# Designing an Fv against an ATP-cone domain-containing protein

Let me begin with a glutamate. It sits on a helix of our target, a lone negative charge with alanine and isoleucines close by, so a binder landing here has to deal with grease and charge in the same small space. The target is an ATP-cone domain-containing protein from Clostridiaceae, possibly one domain of a longer chain. ATP-cones are best known as nucleotide-binding regulatory domains.

The target sequence: MKIIKKDGRIQDLEVEKIKNSIWGASKDSNTIINESDLKILTNRVIKIVTEIRGRDGITSSYEVQAIIIESLYKDGFKRIANAYLRY

The binder is an antibody Fv, a heavy and a light variable domain, and it starts here: VH: EVQLLESGGGLVQPGGSLRLSCAASGFTGYLFEMAWVRQAPGKGLEWVSRIFPIAGTTHYADSVKGRFTISRDNSKNTLYLQMNSLRAEDTAVYYCAGTQLKLSPESSKLEITGSDHWGQGTLVTVSS VL: DIQMTQSPSSLSASVGDRVTITCRASQSEIYFFAWYQQKPGKAPKLLIYKASILHTGVPSRFSGSGSGTEFSLTISGLQPDDFATYYCQQHDFEPSTFGQGTKVEIK

Computed backbone of the complex, before any changes:
Amino acid sequence: MKIIKKDGRIQDLEVEKIKNSIWGASKDSNTIINESDLKILTNRVIKIVTEIRGRDGITSSYEVQAIIIESLYKDGFKRIANAYLRY
Amino acid sequence: EVQLLESGGGLVQPGGSLRLSCAASGFTGYLFEMAWVRQAPGKGLEWVSRIFPIAGTTHYADSVKGRFTISRDNSKNTLYLQMNSLRAEDTAVYYCAGTQLKLSPESSKLEITGSDHWGQGTLVTVSS
Amino acid sequence: DIQMTQSPSSLSASVGDRVTITCRASQSEIYFFAWYQQKPGKAPKLLIYKASILHTGVPSRFSGSGSGTEFSLTISGLQPDDFATYYCQQHDFEPSTFGQGTKVEIK
Repeated sequence: MKIIKKDGRIQDLEVEKIKNSIWGASKDSNTIINESDLKILTNRVIKIVTEIRGRDGITSSYEVQAIIIESLYKDGFKRIANAYLRY
Repeated sequence: EVQLLESGGGLVQPGGSLRLSCAASGFTGYLFEMAWVRQAPGKGLEWVSRIFPIAGTTHYADSVKGRFTISRDNSKNTLYLQMNSLRAEDTAVYYCAGTQLKLSPESSKLEITGSDHWGQGTLVTVSS
Repeated sequence: DIQMTQSPSSLSASVGDRVTITCRASQSEIYFFAWYQQKPGKAPKLLIYKASILHTGVPSRFSGSGSGTEFSLTISGLQPDDFATYYCQQHDFEPSTFGQGTKVEIK
């Protein structure tokens, strides 16, 4: 799976960057997310991106962030989701 | 340009069912949220239901929960509202509304602007 | 649910007037707050989002302010096109809720 970055460069999609992004948003919102929920959420994001683009497809940083926000809302982490939108 | 077109309104008896459609076209960005908002004659706006199109997560106002179902057909880019057990108080113009997720030029972060795209509405009348 | 209470319910004003409409939320921590304009027989039109940011194409005579539980919409130099009903909305918490509306009428 490849990802188009905001600057137009193409890189491999790194699961750890998704996890770290969610962890950072958790800190920014003062909302505790445990490691188990973080892993489940990260894996769901990867699953959804793969379903949309295929295993060998190309996604974008904006698409991945939108899927993270939707997945956080689904799991009841609305304050964490809002941290992506409130900067 | 995003265009939303509702259809399926009409006259129905209490206890009846009706299915509204909202055809969406012209998306140039990521469609973040689609919603139904209704307005009874001479009254204000009432949010009814919304869906996050990709995750499929749905939410409902208490007044319609258990009676109405929002759904989306990804292949046709069409939003639906299945309305069952209709009551006289469900009489309203039903609007389809949508929000694109955009990059903010000021902050270079993703932004939601509220419901920035609306259809023209479709009238549902529930009367004996 | 978050109740959104607009004040006044209606007002009469003349072209050129400055008018202010307020909206109070029953809870704080509302960040996603919008104002809409609606004319009879038409769909609502977004005016202001995030309490104070003008939506694209909206005239600069419209402004929004507020945070927490109290928000306002101001029209400076009212024009004939501005006689309409105005709604506030929070879309931070489910269910999203609208105020009851404020009708601005010609005096």

That glutamate is E70. Around it on the helices are A66, I67, I69, S71, Y73 and K74, with I48, I52 and Y62 nearby; a loop brings L85, R86 and Y87. Binder residues carry the prefix H: or L:, target residues carry none, and antibody numbering simply runs along each chain.

A word of caution: the structures and the binding outcomes are all computed estimates, and none has been measured.

Each design changes the template, meaning the best design so far. The starting template has no confidently predicted placement on the target, so at first there are no contacts to reason from.

## H:E111->D, L:Y31->K and L:F32->Y

Honestly, this triple mutant looks like a step backward in the predictions, and the template stays as it is. H:E111 is in CDR-H3; L:Y31 and L:F32 are neighbours in CDR-L1. The first change shortens an acid, the second swaps an aromatic ring for a positive charge, and the third adds a hydroxyl to a ring. Neither version is placed confidently, so the contacts can't tell us which change hurts.

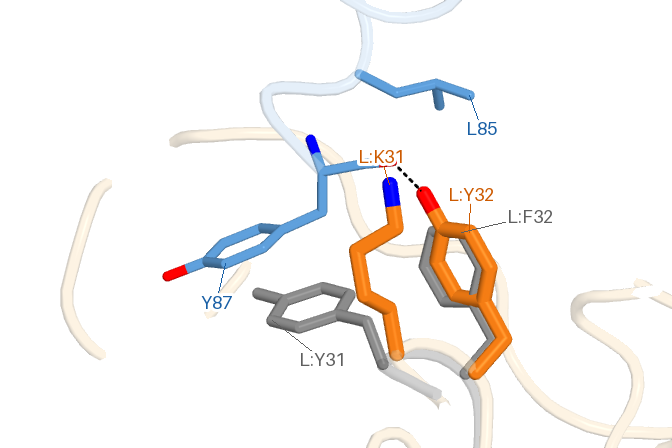
Close-up of L:F32->Y and L:Y31->K, the old binder laid onto the new pose, with old side chains gray, new ones orange, and target residues L85 and Y87 blue. Each close-up shows one of several predicted models, with close polar atoms joined by dashes; the text goes by what most predictions agree on, which may be fewer bonds.

## H:L101->F

Bottom line on H:L101->F: improved predicted binding, and it becomes the template. This is a single change in CDR-H3, so the credit is its own. We can't say what the leucine was touching, but the phenylalanine now packs against A66, I69 and L85. A flat aromatic ring probably covers that greasy patch more fully than leucine does.

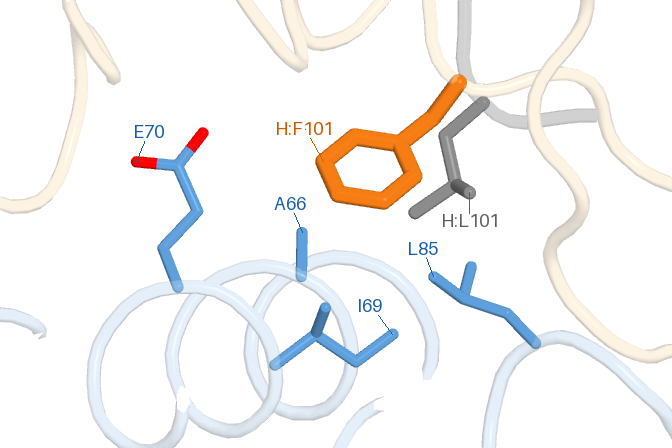
Close-up of H:L101->F with target residues A66, I69, E70 and L85.

## H:S108->N and L:F32->Y

The short version for this pair: likely much worse binding, by prediction, so the template holds. In the template, the backbone of H:S108 in CDR-H3 hydrogen-bonds to K6, while L:F32 packs on L85. With both changes made, the predicted placement is lost. The tyrosine's added hydroxyl may sit poorly against greasy L85, but the asparagine arrives with it, and the two effects can't be separated.

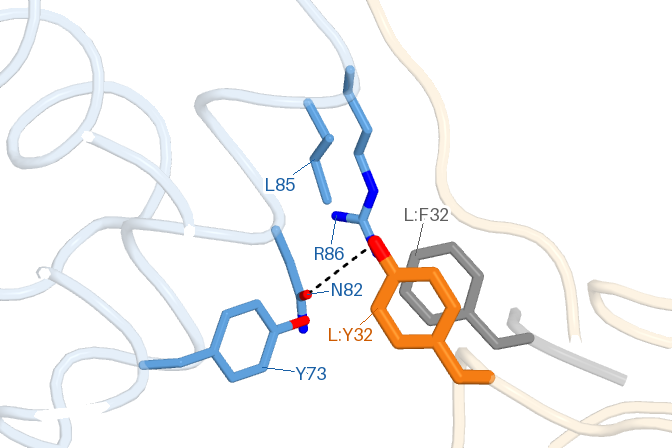
Close-up of L:F32->Y with target residues Y73, N82, L85 and R86.

## H:L103->G and L:Y31->R

The thing to know about this pair is that it weakens the predicted interaction with the target; we keep the template. H:L103, in CDR-H3, packs on Y62, and glycine has no side chain to do that. L:Y31 packs on R86, and arginine brings a second positive charge to the same spot. Repulsion there is a plausible part of the loss, though neither change is tested alone.

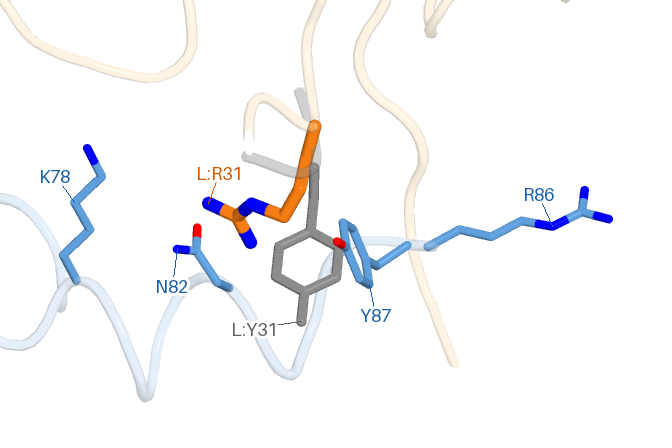
Close-up of L:Y31->R with target residues K78, N82, R86 and Y87.

## H:T57->I

Honestly, the H:T57->I mutant looks like a big step backward, as predicted, and it is not carried forward. It is a lone change in CDR-H2. The threonine packs on K74; isoleucine is similar in bulk but gives up the hydroxyl, and the confident placement goes with it. One modest contact doesn't really explain so large a drop.

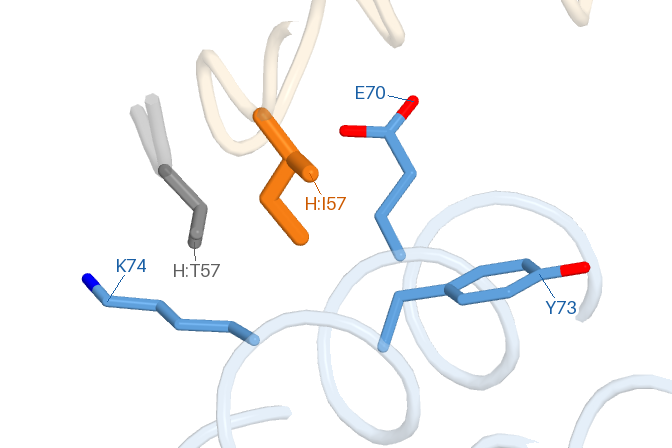
Close-up of H:T57->I with target residues E70, Y73 and K74.

## H:I112->E and L:F93->Q

Bottom line on this pair: far poorer predicted binding, and the template stays. H:I112 in CDR-H3 packs on L85, grease on grease. L:F93 in CDR-L3 makes only loose contact with K78. Neither replacement has a confident placement. Putting a charged glutamate against a leucine is the likelier problem, but that remains an inference because the glutamine comes along too.

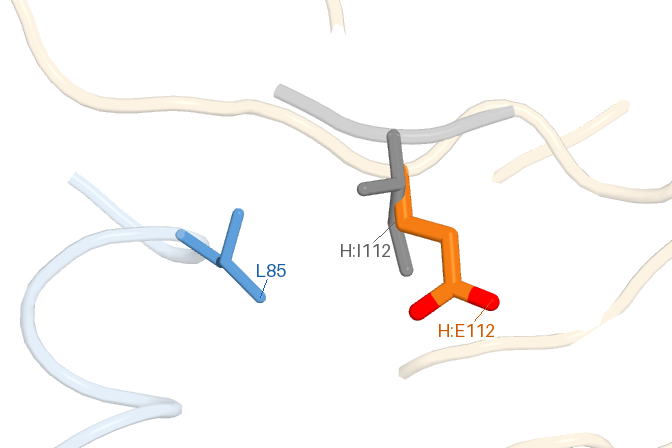
Close-up of H:I112->E, the variant laid onto the earlier design's pose, with target residue L85.

## H:F101->M, H:L110->N and H:E111->I

The short version for this CDR-H3 triple: likely far worse binding, again by prediction, with no change of template. H:F101 holds A66, I69 and L85. H:L110 packs on Y62, Q65 and A66. H:E111 has no steady contact at this stage. All three lose their confident placement. Polar asparagine is probably a poor substitute for leucine beside A66, but the blame can't be divided.

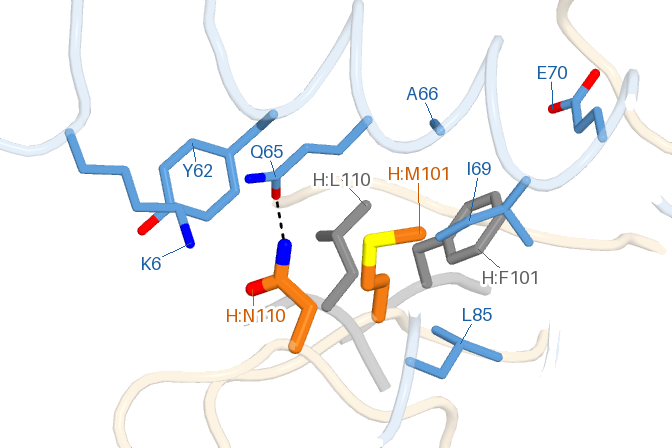
Close-up of H:L110->N and H:F101->M with target residues K6, Y62, Q65, A66, I69, E70 and L85.

## H:I54->Y and H:A55->V

The thing to know about this CDR-H2 pair is that it greatly strengthens the predicted interaction with the target, and it becomes the template. H:I54 already packs on A66, I67 and E70; H:Y54 keeps those and reaches I48 and I52 as well. H:A55 touches E70, and H:V55 extends to S71 and K74. Both positions keep their backbone hydrogen bonds to E70.

Elsewhere, H:Y30 gains a hydrogen bond to S60, while H:T57 lets go of K74. The larger side chains probably help by covering more of the helices, but the two changes share the credit.

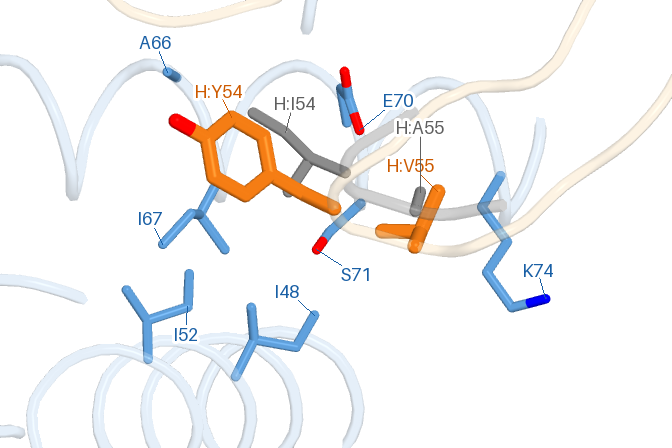
Close-up of H:I54->Y and H:A55->V with target residues I48, I52, A66, I67, E70, S71 and K74.

## H:F32->L, H:I112->M and L:Y31->F

Honestly, this triple mutant looks like a large step backward in the predictions, so the template stands. Two of the changes barely alter their own contacts: H:M112 still packs on L85, and L:F31 still packs on R86. In CDR-H1, though, H:F32 packs on Y73, while H:L32 only brushes E70.

There are losses further off too. H:V55 leaves S71, and H:K109 gives up both its hydrogen bond to the backbone of A83 and its packing on R86. Losing an aromatic ring beside Y73 is a reasonable suspect, not a proven one.

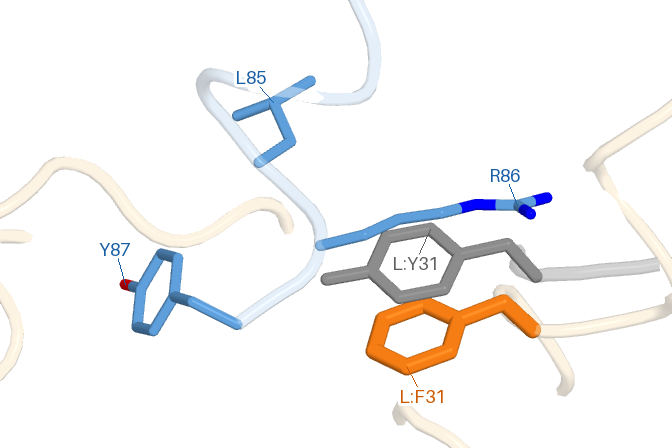
Close-up of L:Y31->F with target residues L85, R86 and Y87.

## H:P53->A, H:S108->G and L:Y31->L

Bottom line on this triple: improved predicted binding, and we have a new template. In CDR-H2, H:P53 sits loosely near E70, whereas the backbone of H:A53 hydrogen-bonds to it. In CDR-H3, H:S108 gives up packing and a backbone hydrogen bond at K6, and H:G108 makes its backbone bond to Q65 instead. In CDR-L1, the contact moves from R86 to Y87 as tyrosine becomes leucine.

Proline's ring restricts what its backbone can offer for hydrogen bonding, so alanine may well be helping. Still, three changes arrive together, and none can claim the gain.

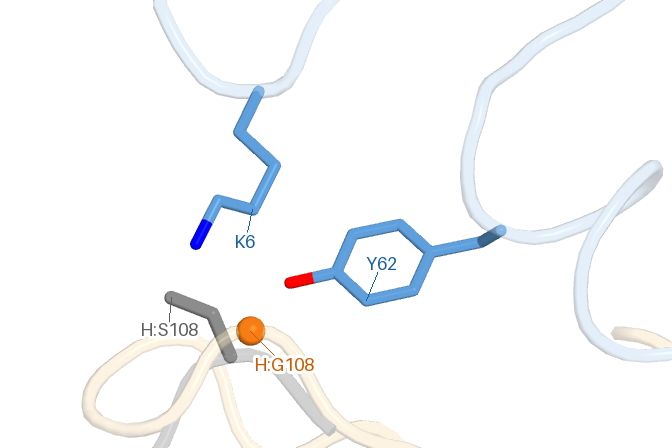
Close-up of H:S108->G with target residues K6 and Y62.

## H:Y54->H, H:F101->I and L:F93->Y

The short version for this triple: likely much worse binding, by prediction, and the template is kept. H:H54 still packs on I48 and I52, keeps the backbone hydrogen bond to E70 and even adds one from its side chain. What it loses is the packing on A66, I67 and E70. H:I101 holds on to A66 and I69, and L:Y93 stays loosely near K78, as the phenylalanine did.

Meanwhile H:Y30 swings away from S60, Y62 and E63 towards A66, I67 and E70. Histidine is smaller and more polar than tyrosine, which may explain the lost cover at 54. An extra hydrogen bond evidently doesn't rescue the design.

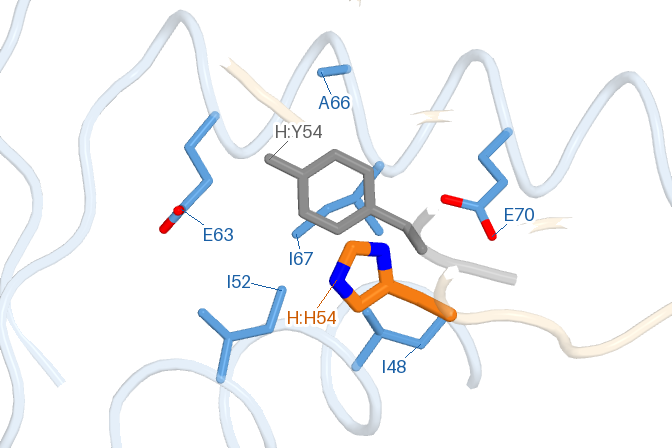
Close-up of H:Y54->H with target residues I48, I52, E63, A66, I67 and E70.

## H:Y30->R, H:F52->S and H:K109->R

The thing to know about this triple is that it weakens the predicted interaction with the target, so it goes no further. H:R30 gains a salt bridge with E63 but gives up S60 and Y62, and it sits close to the target's R53, positive near positive. H:F52, in CDR-H2, packs on E70 and Y73; H:S52 offers E70 a hydrogen bond instead. H:R109 does just what the lysine did, bonding to the backbone of A83 and packing on R86.

H:F32 also loses E70 and Y73. Small gains at H:V55 and H:F101 don't offset all this. Serine is simply too small to replace a phenylalanine ring, and that may be part of the cost.

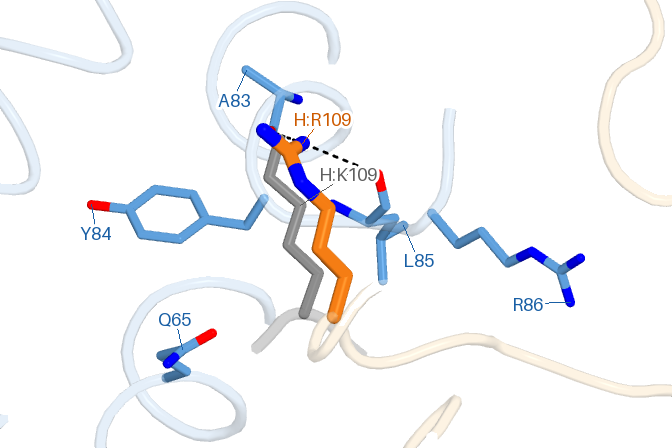
Close-up of H:K109->R with target residues Q65, A83, Y84, L85 and R86.

## H:F32->R, H:S107->Y and H:I112->Y

Honestly, this triple mutant looks like a big step backward, as predicted, and the template doesn't move. H:R32 has only loose contact with E70 and Y73, where the phenylalanine packed firmly. H:Y112 likewise loosens its hold on L85. H:Y107 does find Y87, which the serine never touched, and the backbone of H:L110 gains a bond to Q65.

Over on the light chain, L:D92 loses its salt bridge with K78. An arginine near E70 sounds attractive, yet no salt bridge forms here, and the lost aromatic packing may matter more.

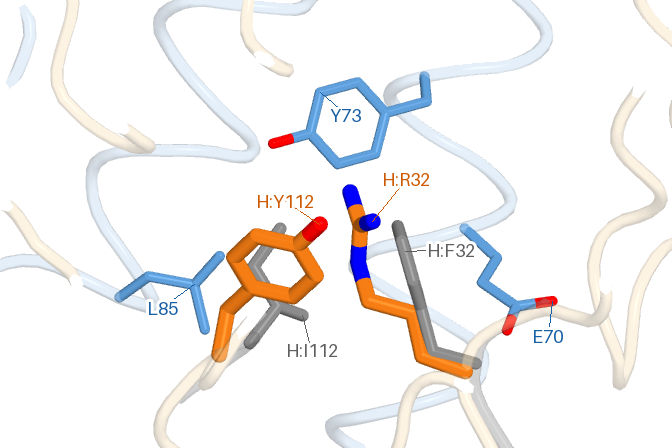
Close-up of H:F32->R and H:I112->Y with target residues E70, Y73 and L85.

## H:V55->N and H:I112->W

Bottom line on this pair: far poorer predicted binding, and the template stays put. H:V55 packs on E70, S71 and K74, and its backbone bonds to E70; H:I112 packs on L85. With asparagine and tryptophan in their places, there is no confident placement. Tryptophan is much bulkier than isoleucine and may not fit beside L85, but the asparagine could be equally at fault.

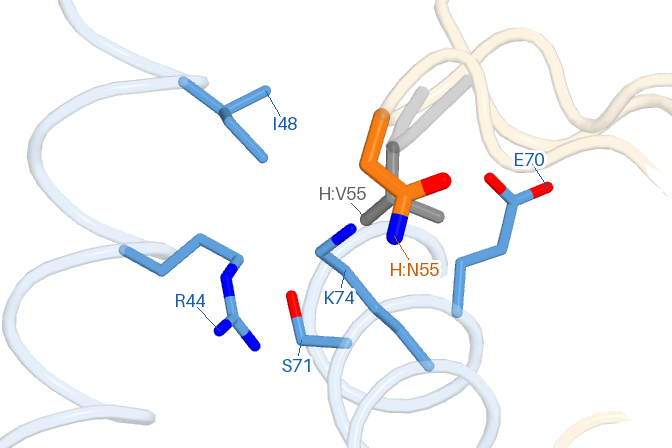
Close-up of H:V55->N, the variant laid onto the earlier design's pose, with target residues R44, I48, E70, S71 and K74.

## H:F101->S, H:S104->K and H:P105->D

The short version for this CDR-H3 triple: likely far worse binding, in prediction, and we stay with the template. H:S101 turns to Y62, with hydrogen bonds from both backbone and side chain, but abandons A66 and I69. H:K104 hovers loosely around K6, L85, R86 and Y87. The backbone of H:D105 bonds to K6.

A small polar serine can't fill the greasy space a phenylalanine fills, and that is the likeliest loss, though the other two changes muddy the picture.

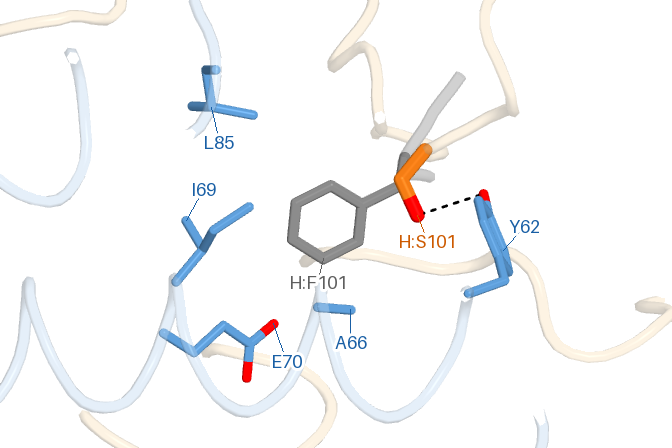
Close-up of H:F101->S with target residues Y62, A66, I69, E70 and L85.

## H:S107->D

The thing to know about H:S107->D is that it leaves the predicted interaction with the target about the same, so the template is unchanged. The serine, in CDR-H3, barely meets R86; the aspartate packs on it and forms a salt bridge. Why no gain? Perhaps because R86 already has an acidic partner in the template, H:E111.

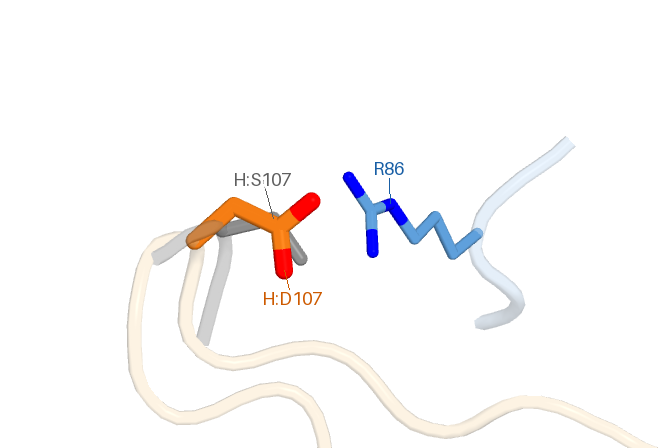
Close-up of H:S107->D with target residue R86.

## H:A53->L and H:G108->F

Honestly, this double mutant looks like a step backward in the predictions, and it is set aside. H:L53 loses the backbone hydrogen bond to E70 and is left with a glancing contact. H:F108 switches its backbone bond from Q65 to K6. H:F101 picks up some packing on E70, without rescuing the design. Leucine's extra bulk may be what disturbs the bond at 53.

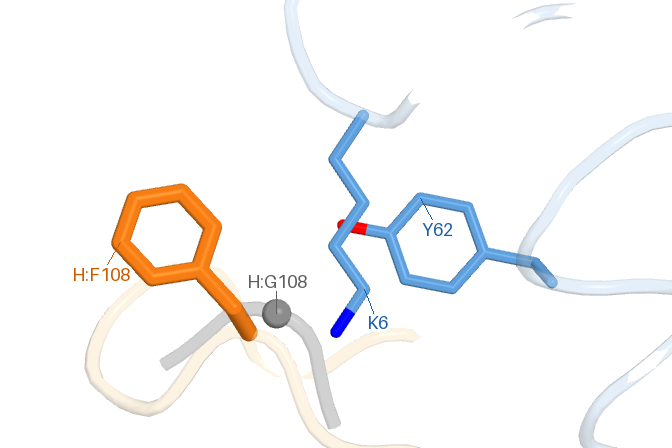
Close-up of H:G108->F with target residues K6 and Y62.

## H:L103->M

Bottom line on H:L103->M: predicted binding essentially unaffected, so the template remains. Both side chains pack on Y62, and the backbone of neighbouring H:S104 gains a hydrogen bond to Y62. Leucine and methionine are both greasy and similar in size, which probably makes them interchangeable here.

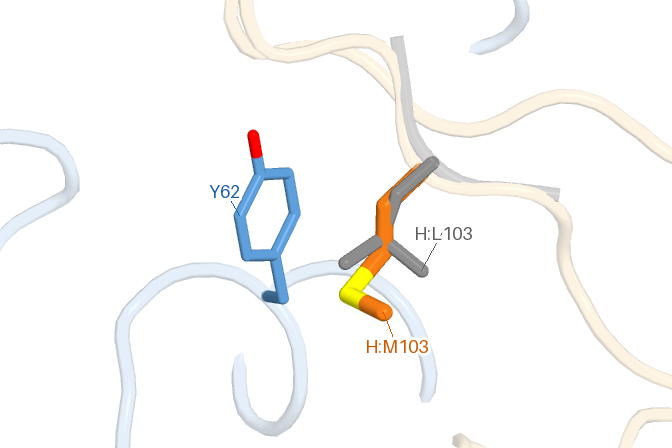
Close-up of H:L103->M with target residue Y62.

## Where the design ends up

The overall best is the design that brought in H:A53, H:G108 and L:L31, on top of H:F101, H:Y54 and H:V55. It is predicted to bind far better than the start, and its placement is now confident.

The final sequence: VH: EVQLLESGGGLVQPGGSLRLSCAASGFTGYLFEMAWVRQAPGKGLEWVSRIFAYVGTTHYADSVKGRFTISRDNSKNTLYLQMNSLRAEDTAVYYCAGTQFKLSPESGKLEITGSDHWGQGTLVTVSS VL: DIQMTQSPSSLSASVGDRVTITCRASQSEILFFAWYQQKPGKAPKLLIYKASILHTGVPSRFSGSGSGTEFSLTISGLQPDDFATYYCQQHDFEPSTFGQGTKVEIK

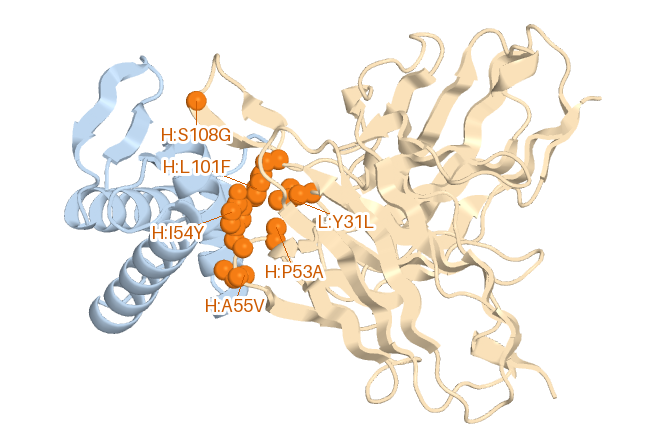
The whole final complex, target pale blue and binder pale orange, with the side chains that differ from the start shown as orange spheres.

## What this target wants from a binder

The predictions favor a heavy chain that covers the greasy helices and satisfies E70 with its backbone. At H:101, a phenylalanine on A66 and I69 is the best-supported choice: it beats leucine on its own, and methionine, isoleucine and serine all appear in weaker designs. In CDR-H2, keep H:Y54 and H:V55 as a pair, with a small residue such as alanine at H:53, where the backbone can reach E70. Leave H:T57 alone; isoleucine there is costly by itself.

Keep aromatic rings at H:30, H:32 and H:52, facing Y62, Y73 and E70. Keep isoleucine at H:112 against L85: glutamate, methionine, tyrosine and tryptophan all feature in much weaker designs, though never alone. H:103 needs a greasy chain for Y62, and leucine or methionine will do.

Around the loop, charge has its place. H:E111 pairs with R86, L:D92 pairs with K78, and H:K109 bonds to the backbone of A83, a job arginine can also do. A second acid at H:107 is tolerated but adds nothing. On the light chain, leucine at L:31 suits Y87, while lysine or arginine there, close to R86, looks unwise. L:F32 is best left as it is.

What to avoid, then, is trading greasy cover for a polar group, even when the new group finds a hydrogen bond. Many of these warnings come from changes made together, so hold them as leanings, and trust most the ones tested alone: H:101, H:57, H:103 and H:107.